Substitutions in a minibinder for phage lambda protein FI

The target is DNA-packaging protein FI from Escherichia phage lambda.

Target sequence: MTKDELIARLRSLGEQLNRDVSLTGTKEELALRVAELKEELDDTDETAGQDTPLSRENVLTGHENEVGSAQPDTVILDTSELVTVVALVKLHTDALHATRDEPVAFVLPGTAFRVSAGVAAEMTERGLARMQ

Starting binder: SFERRVYRFLAMYYYFEDTLREMERSGYFSREEIRELRRLIRRFGRLLERYEREGSERLRRRLIRLGYRIMRNLERQAYSISFERYYRRMRRLQ

Structure prediction before any mutation:
Amino acid sequence: MTKDELIARLRSLGEQLNRDVSLTGTKEELALRVAELKEELDDTDETAGQDTPLSRENVLTGHENEVGSAQPDTVILDTSELVTVVALVKLHTDALHATRDEPVAFVLPGTAFRVSAGVAAEMTERGLARMQ
Amino acid sequence: SFERRVYRFLAMYYYFEDTLREMERSGYFSREEIRELRRLIRRFGRLLERYEREGSERLRRRLIRLGYRIMRNLERQAYSISFERYYRRMRRLQ
Repeated sequence: MTKDELIARLRSLGEQLNRDVSLTGTKEELALRVAELKEELDDTDETAGQDTPLSRENVLTGHENEVGSAQPDTVILDTSELVTVVALVKLHTDALHATRDEPVAFVLPGTAFRVSAGVAAEMTERGLARMQ
Repeated sequence: SFERRVYRFLAMYYYFEDTLREMERSGYFSREEIRELRRLIRRFGRLLERYEREGSERLRRRLIRLGYRIMRNLERQAYSISFERYYRRMRRLQ
């Protein structure tokens, strides 16, 4: 499926929901957005979703934030609050290069990279990285 | 709904493809590791095309099992801090 096809589907769903919908992002992000809007449309279209345990489980699992899904399924790179850590194992991560504002997806042990302070704390707690 | 499931599987497929592309670009993985993961992801894509046409419960279960197999393969090769997001997506496909 092409990006243009995903955008067309999103535009159609936005019209049905009478809502402005973002049309930018990767194909993964666009496909997830289609699925989310379709879920909302199905809920408003009829009563079959009146007992959805997923809504309650979101609340029950949540520590966390008060926003619907705990976090968007997309990654936003914000360079203003990053800390530098050093990998202790080979990592698959959503991070920035140690010195350049470019994304890195994989990091070898001993390599410095930047992540948010919250992610850094989690990695350190799990023994996956150490603060530099 | 069926359409919602299709788009969630499609998102998983794009995630797998993007991850493989980044693995190739990094140079940190052997040719054998890349080839095995590529084989599984291609199979996921073909199975998804069938699921889009047929919509059978059997194909849905096979897609889910194959998705978990791909994720376990990735975990053997590198620790992923984003796996919670993708396990959540897989649960929604059941």

Every structure and binding outcome here comes from computational prediction, not from laboratory measurement.

Problem: Is the binder worse after p.Tyr7Ile than the starting design, which is the first reference?

Solution: Yes, it is predicted to bind worse. Binder Tyr7, in helix 1, lies against target Met1, Leu6, Ala31, Val34 and Ala35. With isoleucine, the binder cannot be placed reliably. The smaller, branched side chain probably covers this nonpolar patch less well, and Tyr7 stays.

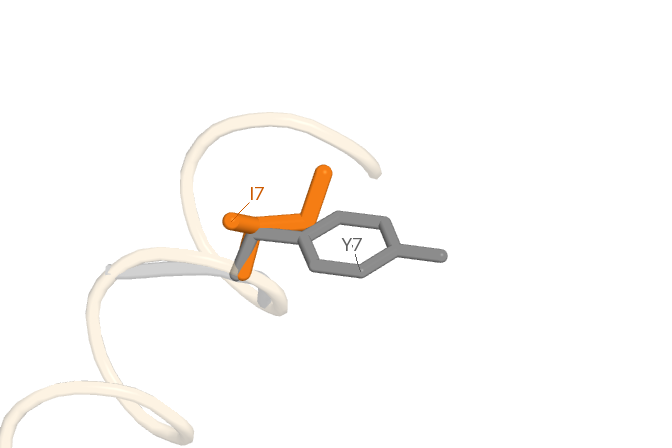
Old side chains are gray, new ones orange and target residues blue, though none is near enough to draw in this view of p.Tyr7Ile with the old binder laid onto the new pose. The close-ups each come from a single predicted structure, whose polar contacts are dashed; the discussion ignores those that don't recur across predictions.

Problem: Does p.Thr19Ile undermine what the reference already does well?

Solution: No, it improves predicted binding. In helix 1, binder Thr19 only grazes target His92 and Phe106, whereas isoleucine settles against His92. A larger nonpolar side chain plausibly suits that ring better. Binder Glu22 also gains a hydrogen bond to target His92. This design becomes the reference.

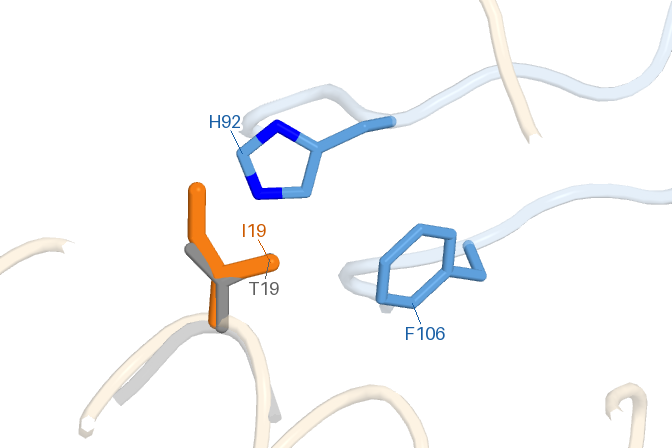
Binder p.Thr19Ile with target His92 and Phe106.

Problem: Where does the variant with p.Tyr7Phe, p.Ser80Asn and p.Arg88Asn stand relative to the reference?

Solution: Probably behind it in predicted binding, so it is set aside. Binder Phe7 covers the same patch as tyrosine, loop residue Asn80 keeps a hydrogen bond to target His92, and position 88 in helix 4 has no lasting contact either way. These similar contacts do not explain the result.

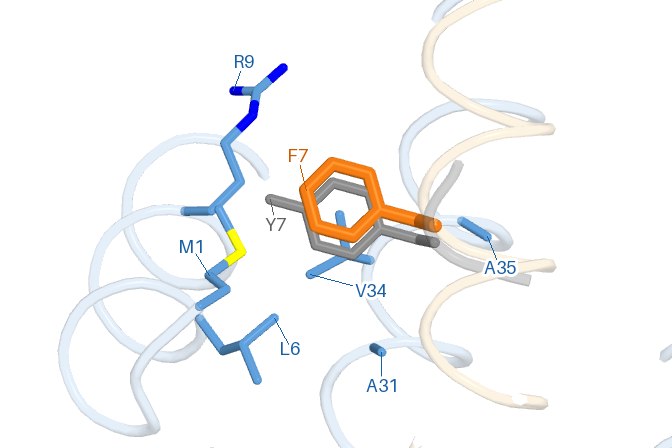
Binder p.Tyr7Phe with target Met1, Leu6, Ala31, Val34 and Ala35.

Problem: Should I worry that p.Leu10Ala, p.Ser80Val and p.Tyr86Arg might wreck binding?

Solution: Yes, predicted binding is far worse, and all three are dropped. In the reference, binder Leu10 touches target Met1, binder Ser80 hydrogen-bonds to target His92, and binder Tyr86 brushes target Glu28. Alanine has less reach and valine lacks a hydroxyl, but the variant has no dependable pose and no single substitution can be blamed.

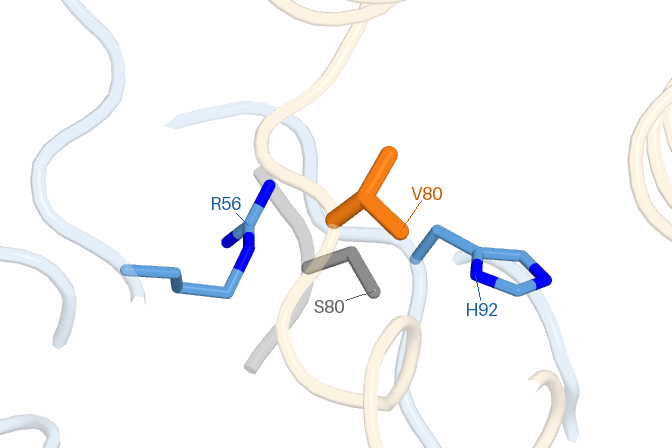
Binder p.Ser80Val with target Arg56 and His92, the old binder overlaid on the new pose.

Problem: Gain, loss or no change from p.Ser1Arg, p.Leu10Met and p.Tyr28Phe?

Solution: Essentially no predicted change, and the reference stands. Binder Arg1 hydrogen-bonds to target Asp42 through its backbone, and binder Met10 still meets target Met1. In a binder loop, Phe28 keeps the backbone bond to target Lys90 and the packing against Phe106 and Leu108, suggesting that the tyrosine hydroxyl is dispensable.

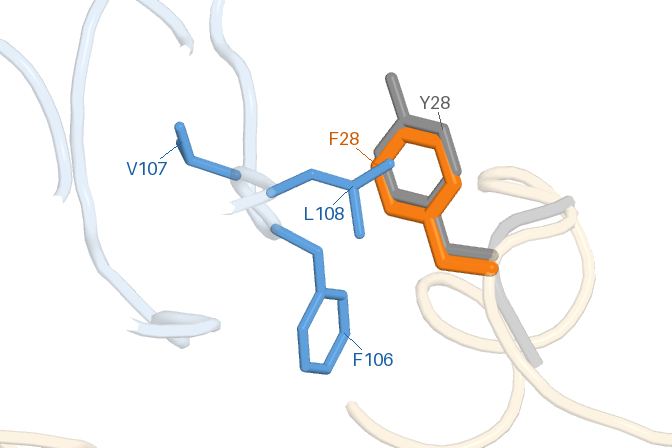
Binder p.Tyr28Phe with target Phe106, Val107 and Leu108.

Problem: Is the binder worse than the reference after p.Glu22Arg?

Solution: Yes, it is predicted to bind far worse. Binder Glu22, in helix 1, hydrogen-bonds to target His92 and rests on Ala105 and Phe106. Arginine is longer and oppositely charged, and may fit this spot poorly, though no trustworthy pose emerges to show how. Glu22 is retained.

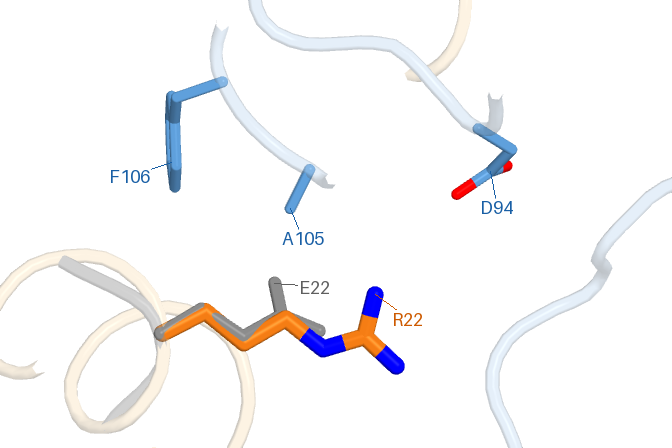
Binder p.Glu22Arg with target Asp94, Ala105 and Phe106, the old binder overlaid on the new pose.

Problem: Does p.Arg89Glu undermine the reference's hold on the target?

Solution: No, it keeps pace in the prediction, without being adopted. Binder Arg89, in helix 4, forms salt bridges with target Glu28 and Glu66. Glutamate gives these up and sits near the like charge of target Glu36, so the bridges apparently contribute little.

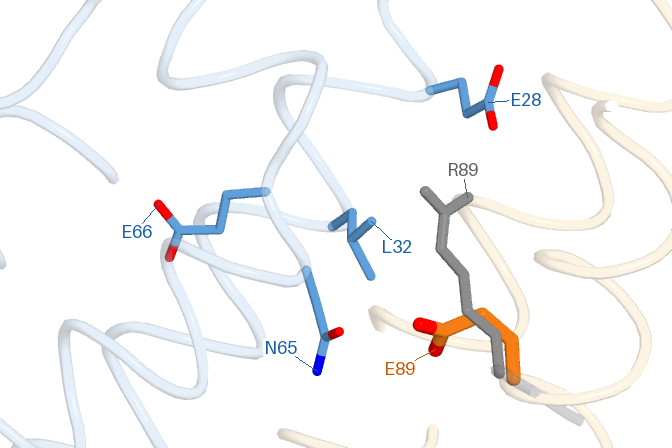
Binder p.Arg89Glu with target Glu28, Leu32, Asn65 and Glu66.

Problem: Would you tell me where p.Ala78Phe stands relative to the reference?

Solution: Ahead in predicted binding. Binder loop residue Ala78 touches target Lys90 and Phe106, and phenylalanine keeps both while also reaching His92. Its ring probably fills the space among these side chains more fully. Next door, binder Tyr79 regains a hydrogen bond to target Arg126. Phe78 joins Ile19 in the reference.

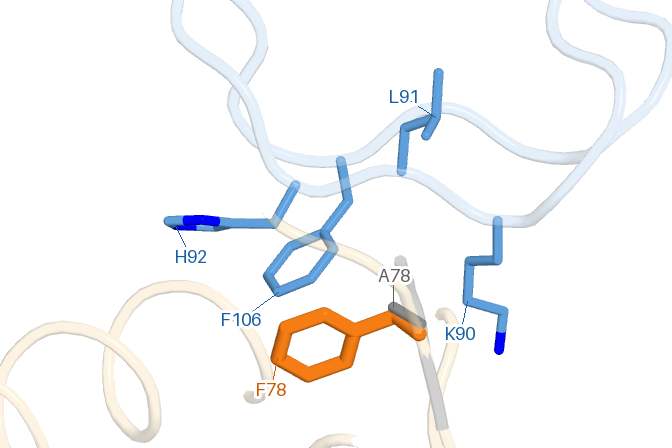
Binder p.Ala78Phe with target Lys90, Leu91, His92 and Phe106.

Problem: I'm worried p.Glu22Lys, p.Arg43Glu and p.Arg89Tyr might wreck binding. Should I be?

Solution: Yes, binding is predicted to worsen, so the reference holds. Binder Lys22 still lies on target Ala105 and Phe106 but loses the hydrogen bond to His92. Binder Tyr89 keeps touching target Leu32 but cannot form the salt bridge to Glu28. Position 43, in helix 2, makes no stable contact. Either lost interaction could contribute, and this round does not separate them.

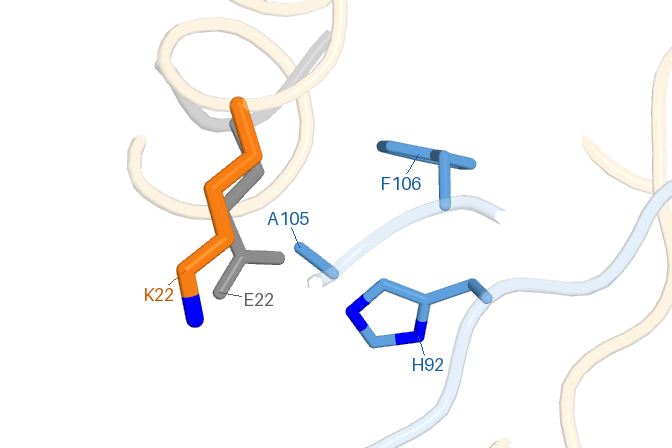
Binder p.Glu22Lys with target His92, Ala105 and Phe106.

Problem: Gain, loss or no change from p.Ile19Val?

Solution: No real change is predicted, and Ile19 remains. One carbon shorter, binder Val19 only skims target His92 and Phe106, much as threonine did. Since valine nevertheless matches isoleucine, nonpolar character may matter more here than reach.

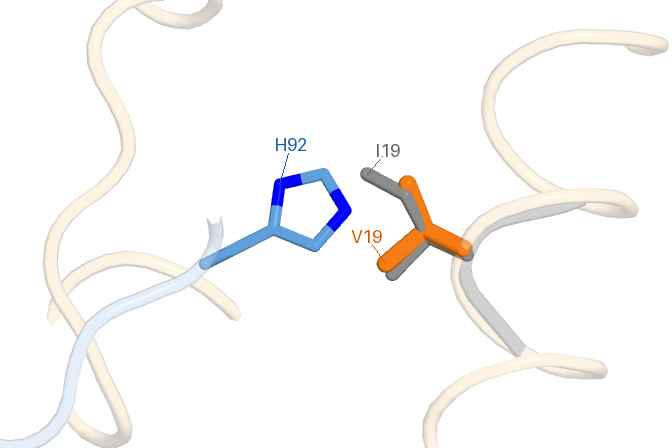
Binder p.Ile19Val with target His92.

Problem: Does p.Ala11Val make a worse binder than the reference?

Solution: Yes, a far worse one by prediction. Binder Ala11, in helix 1, nestles against Ala31 and Leu32 on a target helix. With valine the binder shifts, and its Glu3 loses a salt bridge to target Arg9. The helices seem to meet too closely for a branched side chain, and Ala11 stays.

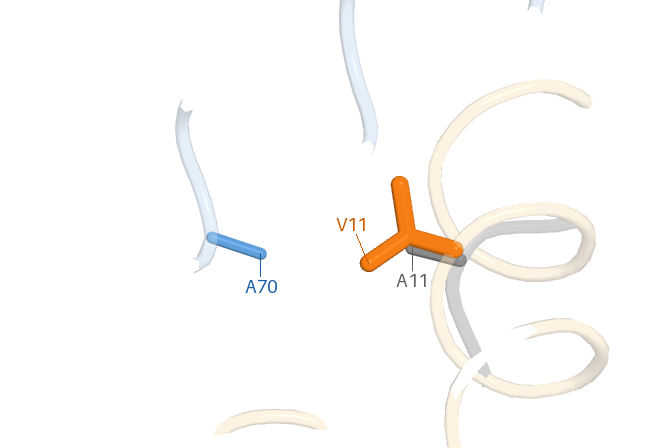
Binder p.Ala11Val with target Ala70, the old binder overlaid on the new pose.

Problem: Do p.Glu22Lys, p.Ser82Lys and p.Tyr86Phe undermine what the reference does well?

Solution: No, predicted binding keeps pace, and the reference is unchanged. Binder Lys22 again loses the bond to target His92. In helix 4, binder Lys82 gains a salt bridge to target Asp94, while binder Phe86 loses tyrosine's hydrogen bond to target Glu28. The gain may offset the losses.

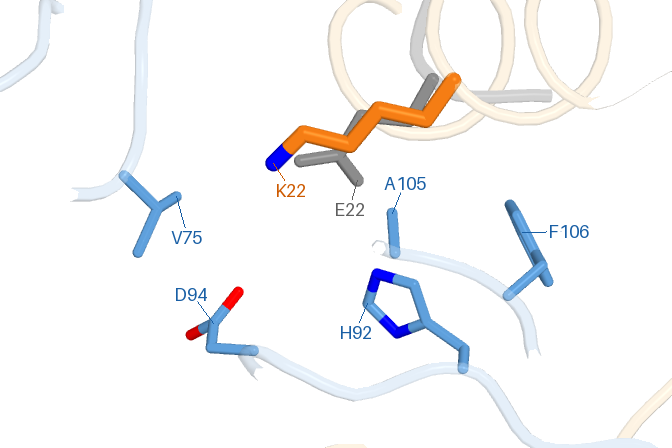
Binder p.Glu22Lys with target Val75, His92, Asp94, Ala105 and Phe106.

Problem: Where do p.Ile81Leu, p.Ser82Lys and p.Tyr86Phe leave the binder relative to the reference?

Solution: Slightly ahead in predicted binding, and all three are carried forward. Binder loop residue Ile81 hardly reaches target His92, whereas leucine lies against target Glu122, Met123, Arg126 and Leu128. Binder Lys82 again pairs with target Asp94, and binder Phe86 has no lasting contact. Leucine's shape may suit this patch, but this variant also differs from the previous one by keeping binder Glu22, so the credit is uncertain.

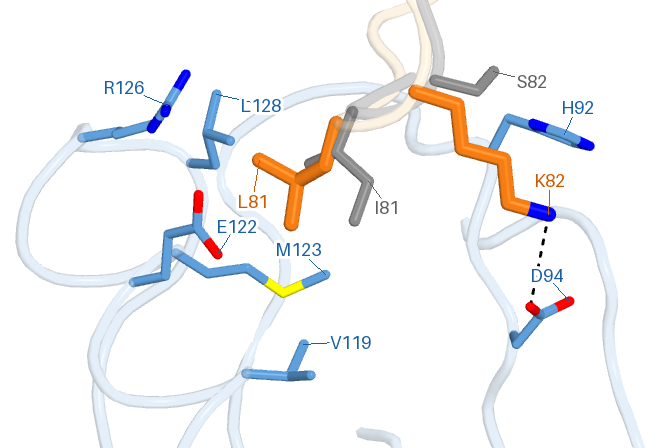
Binder p.Ile81Leu and p.Ser82Lys with target His92, Asp94, Glu122, Met123, Arg126 and Leu128.

Problem: Should I worry that p.Arg62Glu might wreck binding?

Solution: No, it seems to leave predicted binding alone. Binder position 62, in helix 3, has no persistent target contact with either side chain, which probably explains why its charge can be reversed. The reference keeps Arg62.

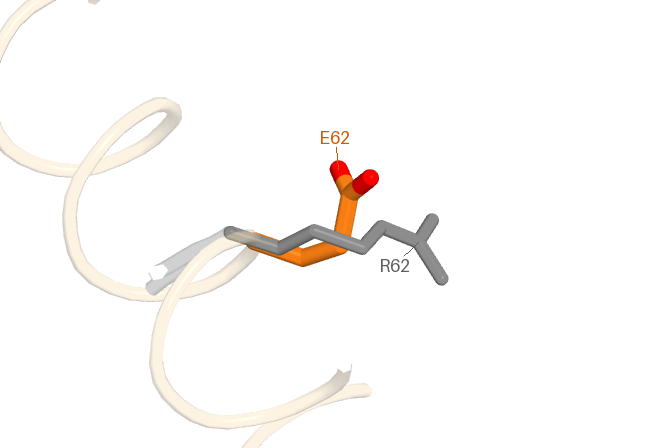
Binder p.Arg62Glu, with no target residue near enough to draw.

Problem: Gain, loss or no change from p.Arg21Glu?

Solution: No appreciable change is predicted, so Arg21 stays. Although it sits in helix 1 beside binder Glu22, position 21 does not steadily engage the target in either design. Some contacts rearrange near the binder's amino terminus, with no evident net effect.

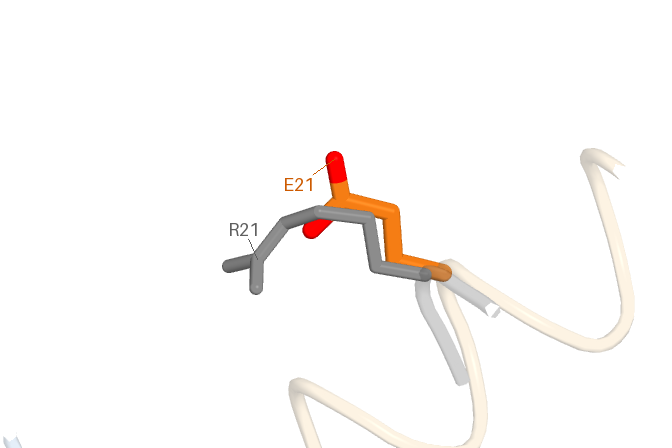
Binder p.Arg21Glu, with no target residue near enough to draw.

Problem: Is the binder worse than the reference after p.Arg4Met, p.Tyr7Ile and p.Leu81Ile?

Solution: Yes, predicted binding is far worse, and none is kept. Binder position 4, in helix 1, moves from target Ala35 and Glu39 to Arg9 and Lys38. Binder Ile7 loses target Ala31 and Ala35, while binder Ile81 trades target Glu122, Arg126 and Leu128 for Val119. Isoleucine at position 7 is unfavorable on its own, so it likely explains part of the loss.

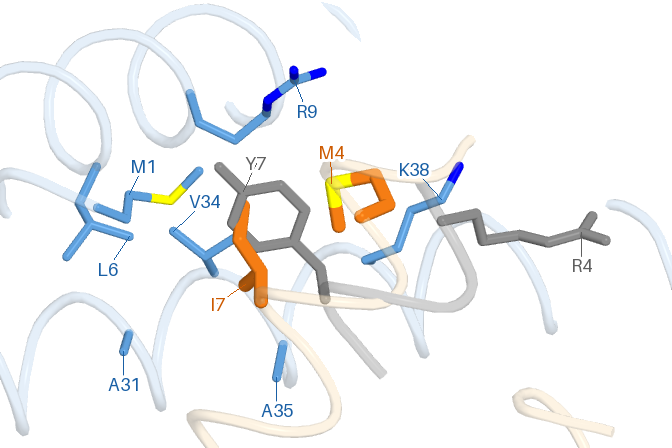
Binder p.Tyr7Ile and p.Arg4Met with target Met1, Leu6, Arg9, Ala31, Val34, Ala35 and Lys38.

Problem: Do p.Glu32Arg, p.Phe78Pro and p.Arg89Glu undermine the reference's strengths?

Solution: Yes, they severely undermine predicted binding and are discarded. The binder finds no convincing placement. Its Glu32, in helix 2, has no regular contact to lose, and p.Arg89Glu alone is neutral in an earlier round. Suspicion therefore falls on binder Pro78, which removes the ring facing target Lys90, His92 and Phe106 and may distort the loop, though it is not tested alone.

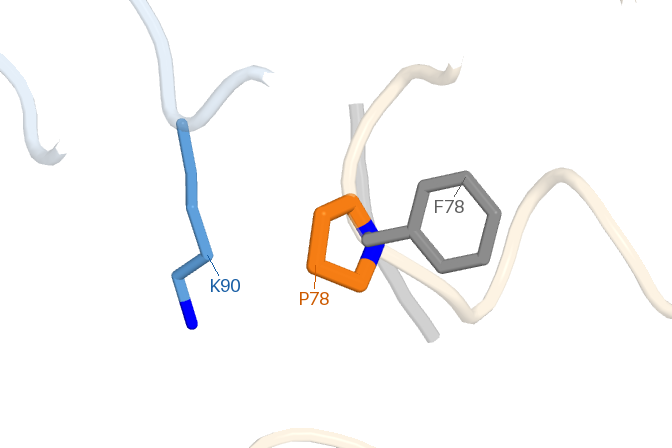
Binder p.Phe78Pro with target Lys90, the old binder overlaid on the new pose.

Problem: Where does the variant with p.Tyr79Ser, p.Leu81Phe and p.Arg89Glu stand against the reference?

Solution: Level in predicted binding, so it is not adopted. Binder Ser79 loses tyrosine's contacts with target Leu91, Arg126 and Leu128 but keeps the backbone hydrogen bonds to Lys90 and His92. Binder Phe81 covers the same patch as leucine, and binder Arg85 takes over from position 89 in pairing with target Glu28. The preserved backbone pairing and packing may be enough.

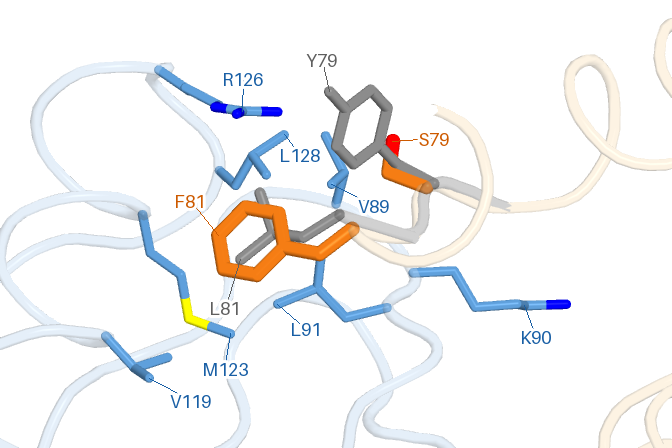
Binder p.Leu81Phe and p.Tyr79Ser with target Lys90, Leu91, Met123, Arg126 and Leu128.

Problem: I'm worried p.Glu3Tyr, p.Ala11Ile and p.Tyr28Val might wreck binding. Should I be?

Solution: Yes, binding is predicted to worsen greatly, and the reference stands. The binder shifts, its Tyr3 lacks glutamate's salt bridges to target Arg9 and Lys38, and its Ile11 leaves target Ala31 and Leu32. Binder Val28 scarcely reaches target Lys90 and Phe106. The shift echoes p.Ala11Val and suggests crowding at position 11, although all three substitutions may contribute.

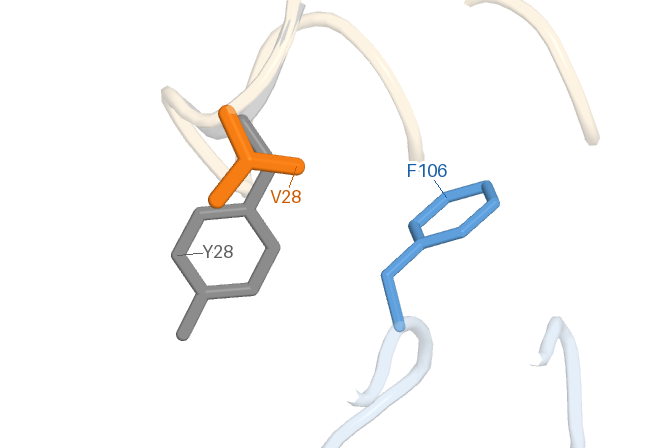
Binder p.Tyr28Val with target Phe106, the old binder overlaid on the new pose.

The best design carries p.Thr19Ile, p.Ala78Phe, p.Ile81Leu, p.Ser82Lys and p.Tyr86Phe. It is predicted to bind far better than the start, with moderate confidence in its modelled interface.

Final binder: SFERRVYRFLAMYYYFEDILREMERSGYFSREEIRELRRLIRRFGRLLERYEREGSERLRRRLIRLGYRIMRNLERQFYSLKFERFYRRMRRLQ

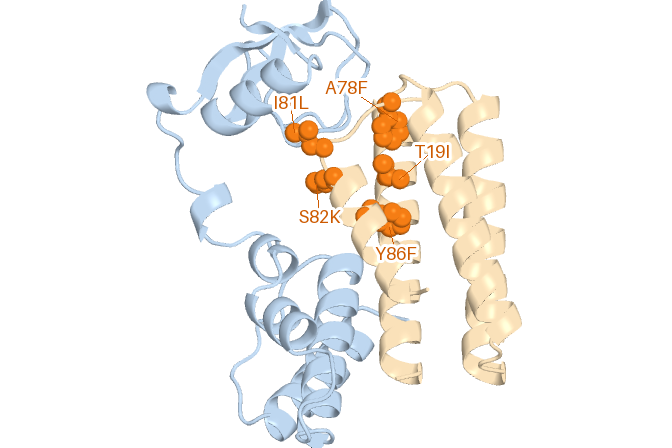
The final complex, with the target pale blue, the binder pale orange and side chains that differ from the start as orange spheres.

Against the target's amino-terminal helices, the predictions favor a binder with a large aromatic residue at position 7, tyrosine being best supported, and a small alanine at 11. Around target His92 and Phe106, they favor isoleucine or valine at binder position 19, glutamate at 22 and phenylalanine at 78, with either tyrosine or phenylalanine tolerated at 28. Binder position 79 appears to work mainly through its backbone. Leucine or phenylalanine at 81 facing target Met123, and lysine at 82 facing target Asp94, have support only from combined substitutions.

The predictions argue against isoleucine at binder position 7, branched side chains at 11, arginine at 22 and probably proline at 78. Reversing the charge at binder positions 21, 62 or 89 makes little computed difference.